Antibody variants against a gene transfer agent family protein

The target is a gene transfer agent family protein from Asticcacaulis.

Target sequence: MSASDTPLINKARGEVVACIGGKDLRLCVTLKALAELETHFDVTGFEALAAKLATMGAKDVWAVLKALVLDEIELPVLHISLAEAIEAIVAAFRAMNDD

Starting antibody Fv, with the heavy chain (HC) and light chain (LC) each numbered sequentially: VH: QVQLVQSGAEVKKPGASVKVSCKASGYNFEAGIIHWVRQAPGQGLEWMGWIFPLAGVTNYAQKVQGRVTMTADTSTSTAYMDLRSLRSDDTAVYYCARNLLGVGLDVWGQGTTVTVSS VL: DIVMTQTPLSLSVTPGQPASISCKSSQSLLDRFGDTYLYWYLQKPGQPPQLLIYEVSNRASGVPDRFSGSGSGTDFTLKISRVEAEDVGIYYCMQGHGGTGTFGQGTKVEIK

Predicted complex (target, then binder):
């Protein structure tokens, strides 16, 4: 596997790579992402955010994915399935909790 | 293959407790939300609550609040539902079901029959 | 608490004929972000429930296109364009608004 085919990520910061719409993208639950999600769900604090994530609708999945992608790319131009989006989100949140 | 496999049938007396297990496989357990749903004989489905293992948060139905505790063991990928102070109207089949972020309860366990009788 | 009311509670259908099930909620299931938390499940005899429709009108993976969902706000409908023998069972609507769940009473669908 060549390094040119896989994005460079900082695993210590909880970054992951997910294949979404045929592209390898970098994702991370950053402080900026958490703030954006708190605004989206109109909640304050991670516990309240987690409750919203547990009960969110299908349209919210796209907002969450967008907040987690580090790369500057237009997500709508990719042919992303809901399953791909969910798997990517799950990977990012799992990496956040791995110590 | 995503699976939820539940513990076996239980027979209990009123006032006792029951703890039903739900072992998950084939997906990232921490990210799936586990709901508990029960069905009394000849009756419809009754939602009991959920646990989000990743965040350690729960939400319980009002009818069972104070009597139910939902927990998750991420090391064994197993969710538990503990129902205390059992009454005869708690006799039901108890299901665990997974909500994978945004798409409803798409995978269900086989059900656990709990019978509460004097 | 949100109350979910299904009608009819029982439905006997000649094979190949359509069926329609109504579900009404006591308050709107639409949130401020445009998600409507209404789901349909089928419980076939002797089986756990299975997901048919999520968020009003989206068919779950593997669900035949003879199943369709519609509605908005508080009024929702599940339609089966041509009922087949394997469609026998009890159909439930469920709300997921506000982080809670409530099922309707169920509609038993039988052949004949």
């Amino acid at each position: 596997m060549s390094a040119s085919d896989t994005p460079l990520i900082n695993k210590a910061r909880g970054e992951v790579v997910a294949c979404i719409g045929g592209k390898d993208l970098r994702l991370c639950v950053t402080l900026k992402a958490l703030a954006e999600l708190e605004t989206h769900f109109d909640v304050t604090g991670f516990e309240a955010l987690a409750a919203k994530l547990a009960t969110m609708g299908a349209k919210d999945v796209w907002a969450v994915l967008k907040a987690l992608v580090l790369d500057e790319i237009e997500l709508p131009v990719l042919h992303i399935s809901l399953a791909e989006a969910i798997e990517a989100i799950v990977a990012a949140f799992r990496a956040m909790n791995d110590d | 293959q995503v699976q939820l496999v539940q513990s076996g049938a239980e027979v209990k007396k009123p006032g006792a407790s029951v703890k039903v297990s739900c072992k998950a496989s084939g997906y990232n357990f921490e990210a799936g939300i586990i709901h508990w749903v029960r069905q009394a004989p000849g009756q419809g489905l009754e939602w009991m609550g959920w646990i989000f293992p990743l965040a350690g948060v729960t939400n319980y139905a009002q009818k069972v609040q104070g009597r139910v505790t939902m927990t998750a063991d991420t090391s064994t990928s197993t969710a538990y539902m503990d129902l205390r102070s059992l009454r005869s109207d708690d006799t039901a089949v108890y299901y665990c079901a997974r909500n994978l972020l945004g798409v409803g309860l798409d995978v269900w366990g086989q059900g656990t029959t709990v019978t509460v009788s004097s | 608490d949100i109350v979910m009311t299904q009608t009819p509670l029982s439905l006997s259908v000649t094979p190949g004929q359509p069926a329609s099930i109504s579900c009404k909620s006591s308050q709107s299931l639409l949130d401020r972000f445009g998600d409507t938390y209404l789901y349909w499940y089928l419980q076939k005899p002797g089986q756990p429930p299975q997901l048919l429709i999520y968020e009003v009108s989206n068919r779950a993976s593997g669900v035949p296109d003879r199943f369709s969902g519609s509605g908005s706000g508080t009024d929702f409908t599940l339609k089966i364009s041509r009922v087949e023998a394997e469609d026998v069972g009890i159909y439930y609507c469920m709300q997921g608004h506000g982080g809670t769940g409530t099922f309707g009473q169920g509609t038993k669908v039988e052949i004949k």

Nothing here is measured; all structures and effects on binding are computed predictions.

1. The first step makes two changes to the starting design, HC Ile33Val/LC Asp35Asn. HC Ile33 rests on target Ala54, while LC Asp35 lies against target Gly57 and Lys59, hydrogen-bonds to the Lys59 backbone and sits near the like charge of Asp60. Predicted engagement of the target intensifies greatly, and this variant becomes the template for further changes. HC Val33 still touches Ala54, and LC Asn35 adds hydrogen bonds to target Asp60 and the Ala58 backbone. Turning a repulsion into a hydrogen bond plausibly helps, though the two changes are not tested separately.

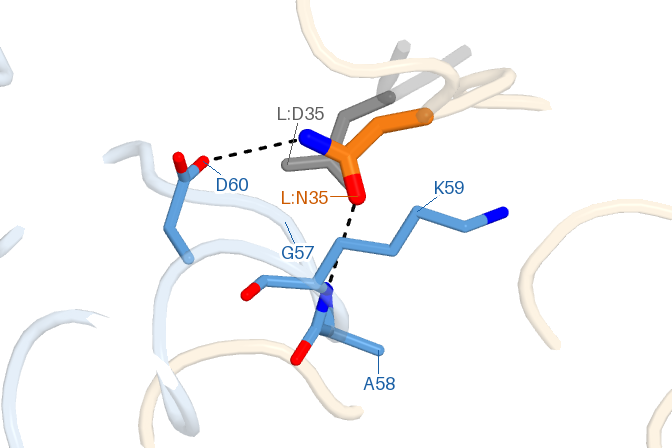
LC Asp35Asn beside target Gly57, Ala58, Lys59 and Asp60, with the old side chain gray, the new one orange and target residues blue. Dashes in these pictures mark polar contacts in a single prediction; the text follows the consensus of the predictions, so the two can differ.

2. Next comes HC Phe52Leu/LC Gly99His. HC Phe52 covers target Ala50, Leu53 and Ala54, whereas LC Gly99 only grazes target Thr55. The pair is predicted to make the antibody bind worse, so the template stays. LC His99 meets target Ala51, Lys52 and Thr55, hydrogen-bonding to the last, but HC Leu52 retains only Ala54, and several contacts elsewhere disappear. Thinner coverage of this helix may outweigh the additions, although either change could be responsible.

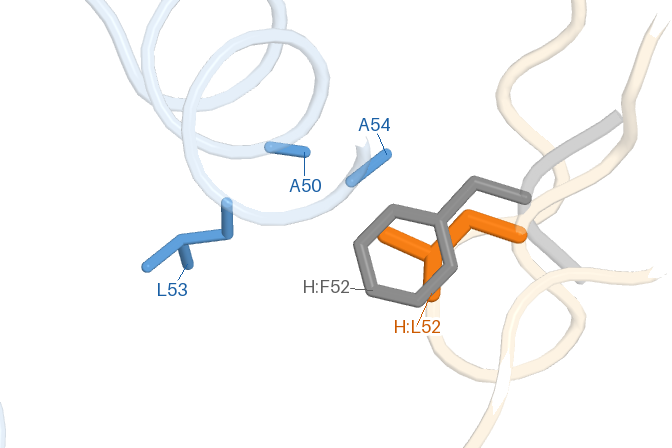
HC Phe52Leu with target Ala50, Leu53 and Ala54.

3. LC Arg32Ser replaces a residue that hydrogen-bonds to the backbone of target His40. The computed outcome is no real change in binding, and the template is kept. LC Ser32 finds no lasting partner, which suggests that the arginine's bond is worth little, as is common for flexible side chains that water can also satisfy.

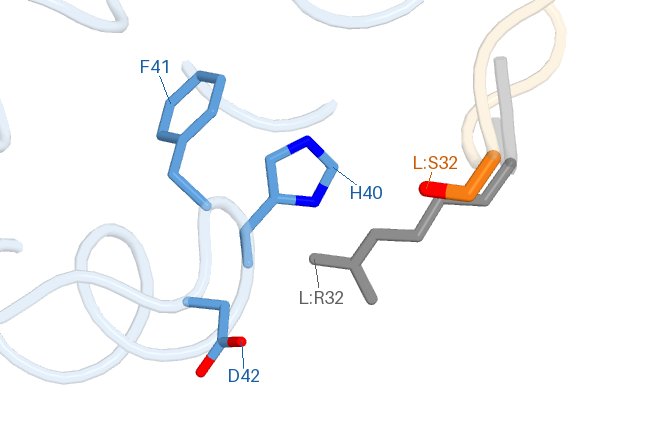
LC Arg32Ser near target His40, Phe41 and Asp42.

4. LC Tyr37Thr exchanges a side chain that lies against target Gly57 and hydrogen-bonds to its backbone. Bearing this substitution, the antibody is expected to bind less strongly, and the template keeps its tyrosine. LC Thr37 makes no steady contact, and LC Tyr54 loses touch with target Leu82. Glycine leaves the target's backbone open to a flat ring, and threonine is probably too short to reach it.

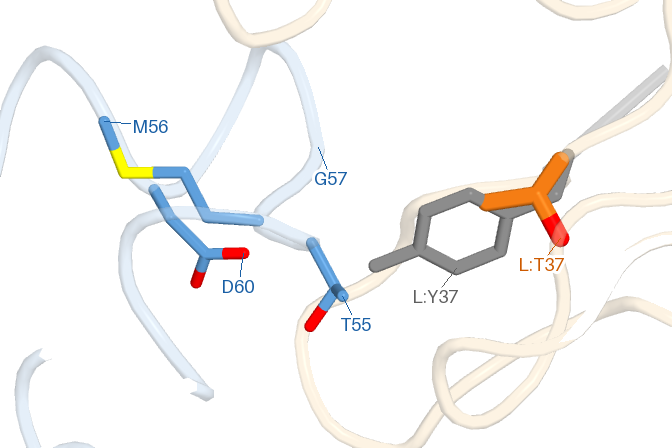
LC Tyr37Thr with target Thr55, Met56, Gly57 and Asp60.

5. In HC Glu30Arg/Leu101Phe, the outgoing glutamate forms a salt bridge with target Arg94, and the leucine touches target Met56 and Ile86. In the prediction, the pair neither helps nor hurts binding, and it is not carried forward. HC Arg30 meets target Asn97 and pairs with Asp99, while HC Phe101 extends the leucine's contacts to target Ile89 and Val90. One salt bridge may simply stand in for another, or the two changes may offset each other.

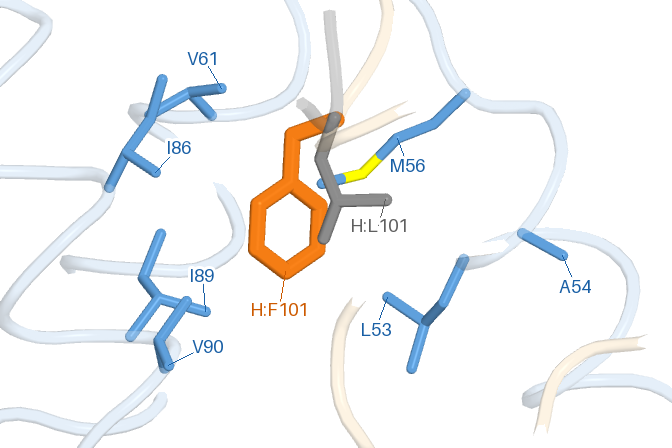
HC Leu101Phe among target residues including Met56, Ile86, Ile89 and Val90.

6. LC Arg32Lys/Tyr37Phe alters two residues that hydrogen-bond to the target's backbone, at His40 and Gly57 respectively. Modelled affinity roughly matches that of the template, which is retained. Both bonds go and LC Lys32 merely brushes target Asp42, but LC Phe37 lies against target Met56 and Gly57. Set beside step 4, this suggests that the ring at LC position 37 matters more than its hydroxyl.

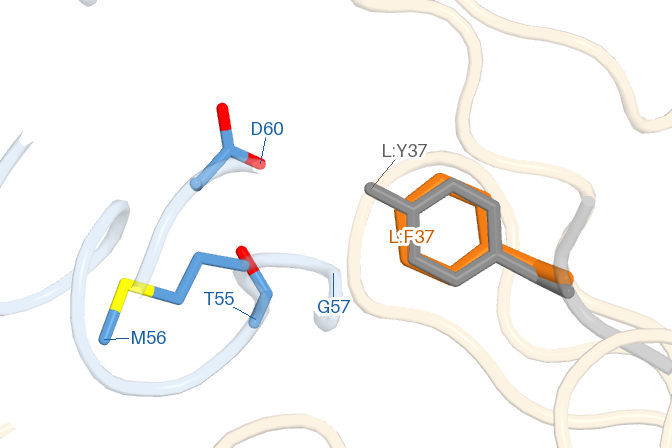
LC Tyr37Phe with target Thr55, Met56, Gly57 and Asp60.

7. HC Val33Leu/Phe52Met changes two residues that share target Ala54, with the phenylalanine also spanning Ala50 and Leu53. Predicted engagement wanes sharply, and the template stands. Both new side chains touch only Ala54. A flexible methionine may cover this helix less well than a broad ring, and the larger leucine may crowd its neighbors, but their shares of the loss cannot be separated.

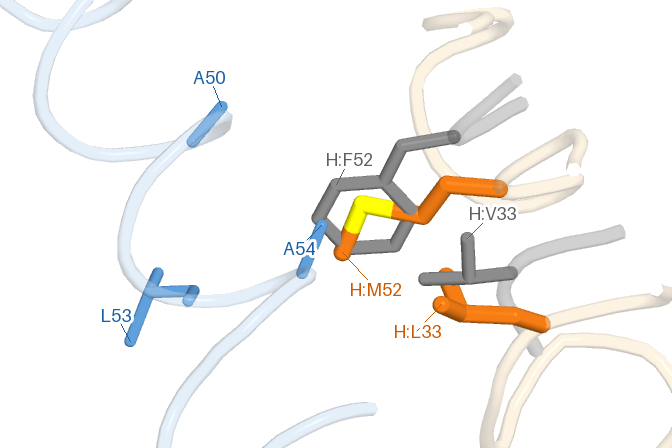
HC Val33Leu/Phe52Met beside target Ala50, Leu53 and Ala54.

8. HC Phe52Leu/Leu101Val shrinks the ring over target Ala50, Leu53 and Ala54 together with the leucine on target Met56 and Ile86. The antibody is predicted to bind about as before, so the template stays. HC Leu52 holds Ala50 and Ala54, and HC Val101 touches Ala54 and Met56. Leucine is thus tolerated at HC position 52 in this setting, perhaps because it keeps the Ala50 contact missing in steps 2 and 7.

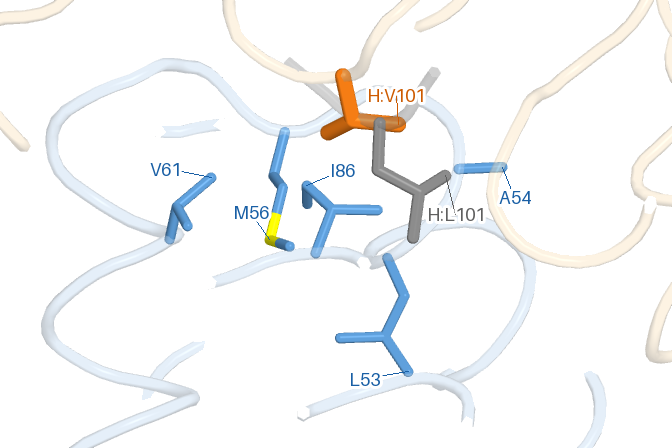
HC Leu101Val with target Leu53, Ala54, Met56, Val61 and Ile86.

9. LC Phe33His swaps a ring that leans on target His40. The computed outcome is a gain in binding, and the variant becomes the template. LC His33 preserves that contact and adds hydrogen bonds to the His40 backbone and to target Asp60. Histidine likely suits this polar spot because it combines a flat ring with nitrogens able to bond to nearby oxygens.

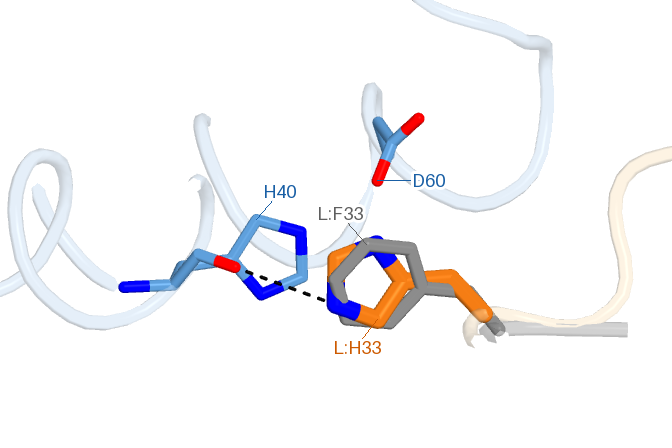
LC Phe33His with target His40 and Asp60.

10. This step tests HC Trp50Ser/LC Asp31Tyr. HC Trp50 spreads across target Ala51, Ala54 and Thr55, and LC Asp31 sits near the like-charged target Asp60. With these substitutions, the antibody is expected to bind far less strongly, and neither is adopted. The variant cannot be placed reliably on the target, so its contacts are unknown. Losing tryptophan's broad surface is a plausible cause, though the bulky new tyrosine could also interfere.

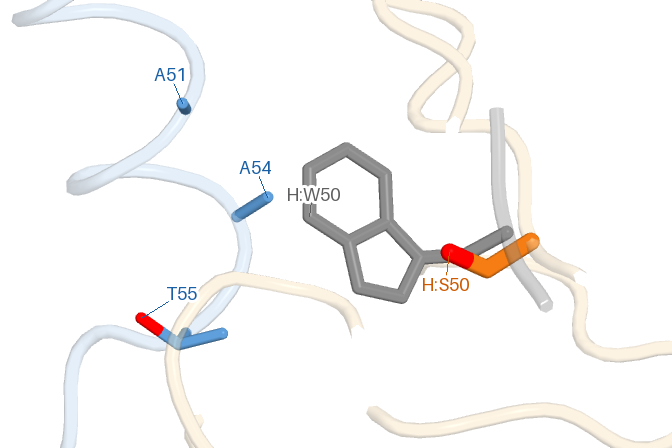
HC Trp50Ser with target Ala51, Ala54 and Thr55.

11. HC Leu101Phe now appears alone, replacing a leucine that touches target Met56 in the current template. The change neither helps nor hurts predicted binding and is set aside. HC Phe101 reaches target Leu53, Met56 and Ile86, while the backbone hydrogen bond between LC Gly34 and target Lys59 is lost. Together with steps 5 and 8, this points to a site that accepts several hydrophobic sizes without rewarding bulk.

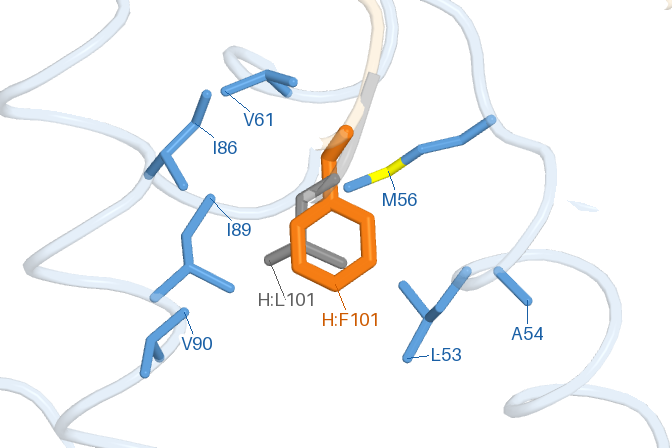
HC Leu101Phe among target residues including Leu53, Met56 and Ile86.

12. HC Asn28Tyr/Leu100Tyr replaces an asparagine hydrogen-bonded to target Arg94 and a leucine resting on target Ile86. Modelled affinity increases, and the variant takes over as the template. HC Tyr28 lies along target Val90 and Arg94 and hydrogen-bonds to Asn97, while HC Tyr100 spans Ile86 and Val90. The rings probably cover successive turns of this helix more fully, but the gain can be credited only to the pair.

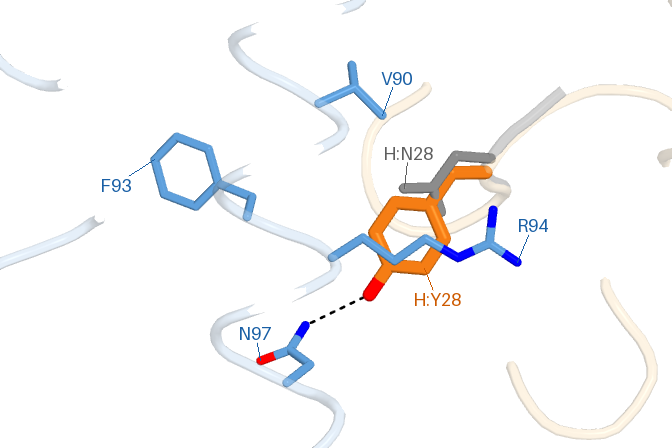
HC Asn28Tyr with target Val90, Phe93, Arg94 and Asn97.

13. HC Tyr28Glu puts an acid in place of the ring that contacts target Val90, Arg94 and Asn97. Engagement is predicted to wane, so tyrosine remains in the template. HC Glu28 still touches Val90 and Arg94 and forms a salt bridge with the latter, but the Asn97 bond is gone. A surface charge pair may not repay the loss of that bond and of the ring's area.

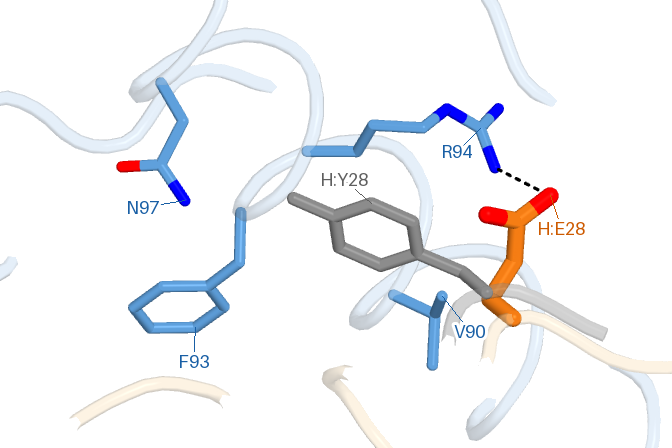
HC Tyr28Glu with target Val90, Phe93, Arg94 and Asn97.

14. LC Gly34Glu adds a side chain where glycine only skims target Lys59. The change makes no real difference to computed binding, and the template is kept. LC Glu34 likewise hardly meets Lys59 and forms no salt bridge. The acid probably stays in water, gaining little from the opposite charge nearby.

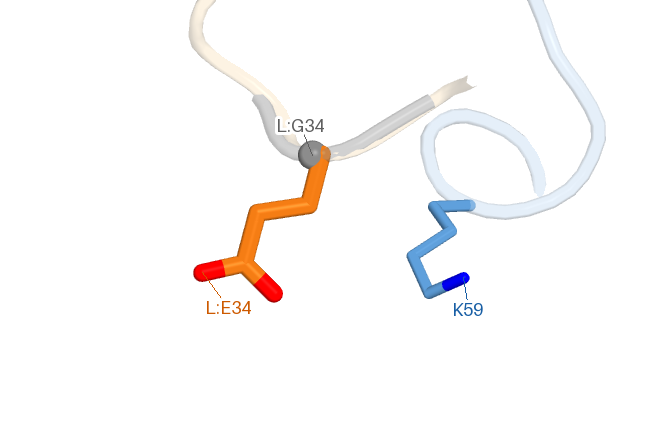
LC Gly34Glu near target Lys59.

15. LC Glu55Val replaces a residue that hydrogen-bonds to the backbone of target Ala58. The predicted outcome is a large loss of binding, and glutamate stays in the template. LC Val55 scarcely reaches Ala58, LC Asn35 no longer presses against target Lys59, and LC Tyr37 parts from target Met56. The carboxylate likely accepts a bond from a free backbone amide at the start of a helix, an anchor that valine cannot supply.

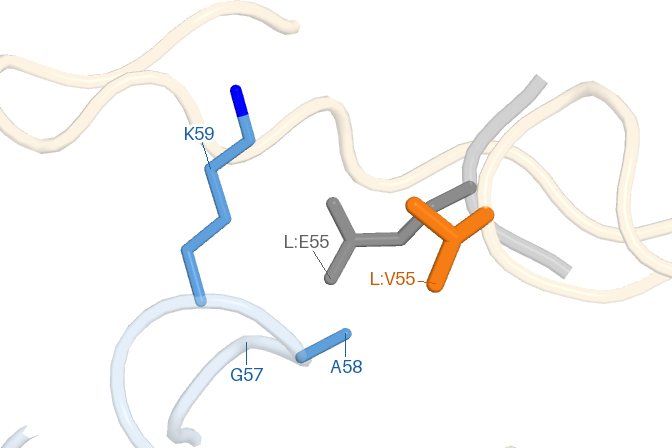
LC Glu55Val with target Gly57, Ala58 and Lys59.

16. In HC Asn99Leu/LC Tyr54His, the asparagine has only a glancing contact with target Ala54, and the framework tyrosine rests on target Leu82. Carrying both substitutions, the antibody is expected to bind far less strongly, so the template stands. HC Leu99 remains marginal, LC His54 has no stable partner, and the antibody shifts, moving HC Tyr28 from target Val90, Arg94 and Asn97 to Ile86 and Glu87. Either the lost Leu82 contact or a disturbed HC loop could explain the slip.

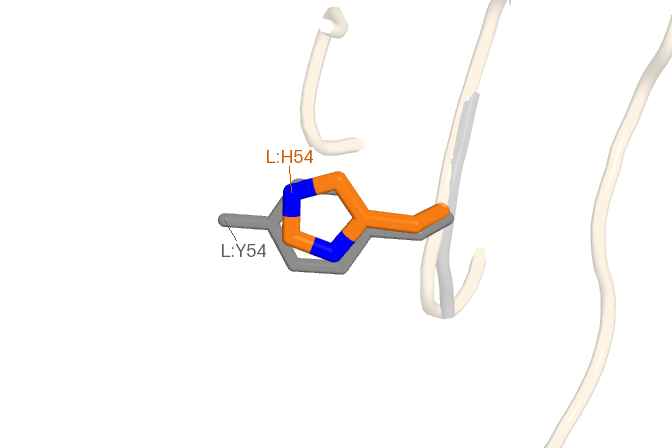
LC Tyr54His, with the old antibody laid onto the new pose and no target residue close enough to draw.

The best design overall is the template from step 12, which carries HC Asn28Tyr/Ile33Val/Leu100Tyr and LC Phe33His/Asp35Asn. Its predicted binding ranks far above that of the starting design, and its interface is modelled with confidence.

Final sequences: VH: QVQLVQSGAEVKKPGASVKVSCKASGYYFEAGVIHWVRQAPGQGLEWMGWIFPLAGVTNYAQKVQGRVTMTADTSTSTAYMDLRSLRSDDTAVYYCARNYLGVGLDVWGQGTTVTVSS VL: DIVMTQTPLSLSVTPGQPASISCKSSQSLLDRHGNTYLYWYLQKPGQPPQLLIYEVSNRASGVPDRFSGSGSGTDFTLKISRVEAEDVGIYYCMQGHGGTGTFGQGTKVEIK

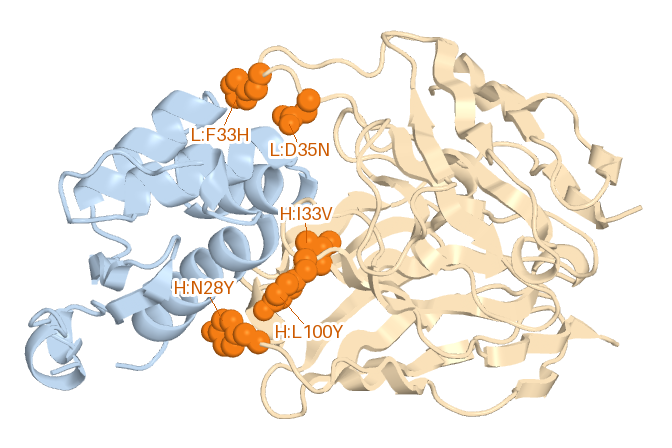
The whole final complex, with the target pale blue, the antibody pale orange and side chains that differ from the start as orange spheres.

Against this target, the predictions favor polar partners around target His40 and Gly57 to Asp60. These are histidine at LC 33, glutamate at LC 55 for the Ala58 backbone, and probably neutral asparagine at LC 35, supported by an aromatic ring at LC 37. On the target's helices they favor broad side chains, though mostly on evidence from paired changes. HC Trp50 and Phe52, beside a compact HC Val33, cover target Ala50 to Thr55, HC Tyr28 and Tyr100 follow target Ile86 to Asn97, and LC Tyr54 meets target Leu82.

LC 32 and LC 34 tolerate the changes tried, and HC 101 accepts several hydrophobic residues. The predictions argue against removing the ring at LC 37 or HC 28, making LC 55 nonpolar, or using combinations that strip away HC Trp50, LC Tyr54 or the contact with target Ala50. An added salt bridge or a longer list of contacts does not by itself improve predicted binding.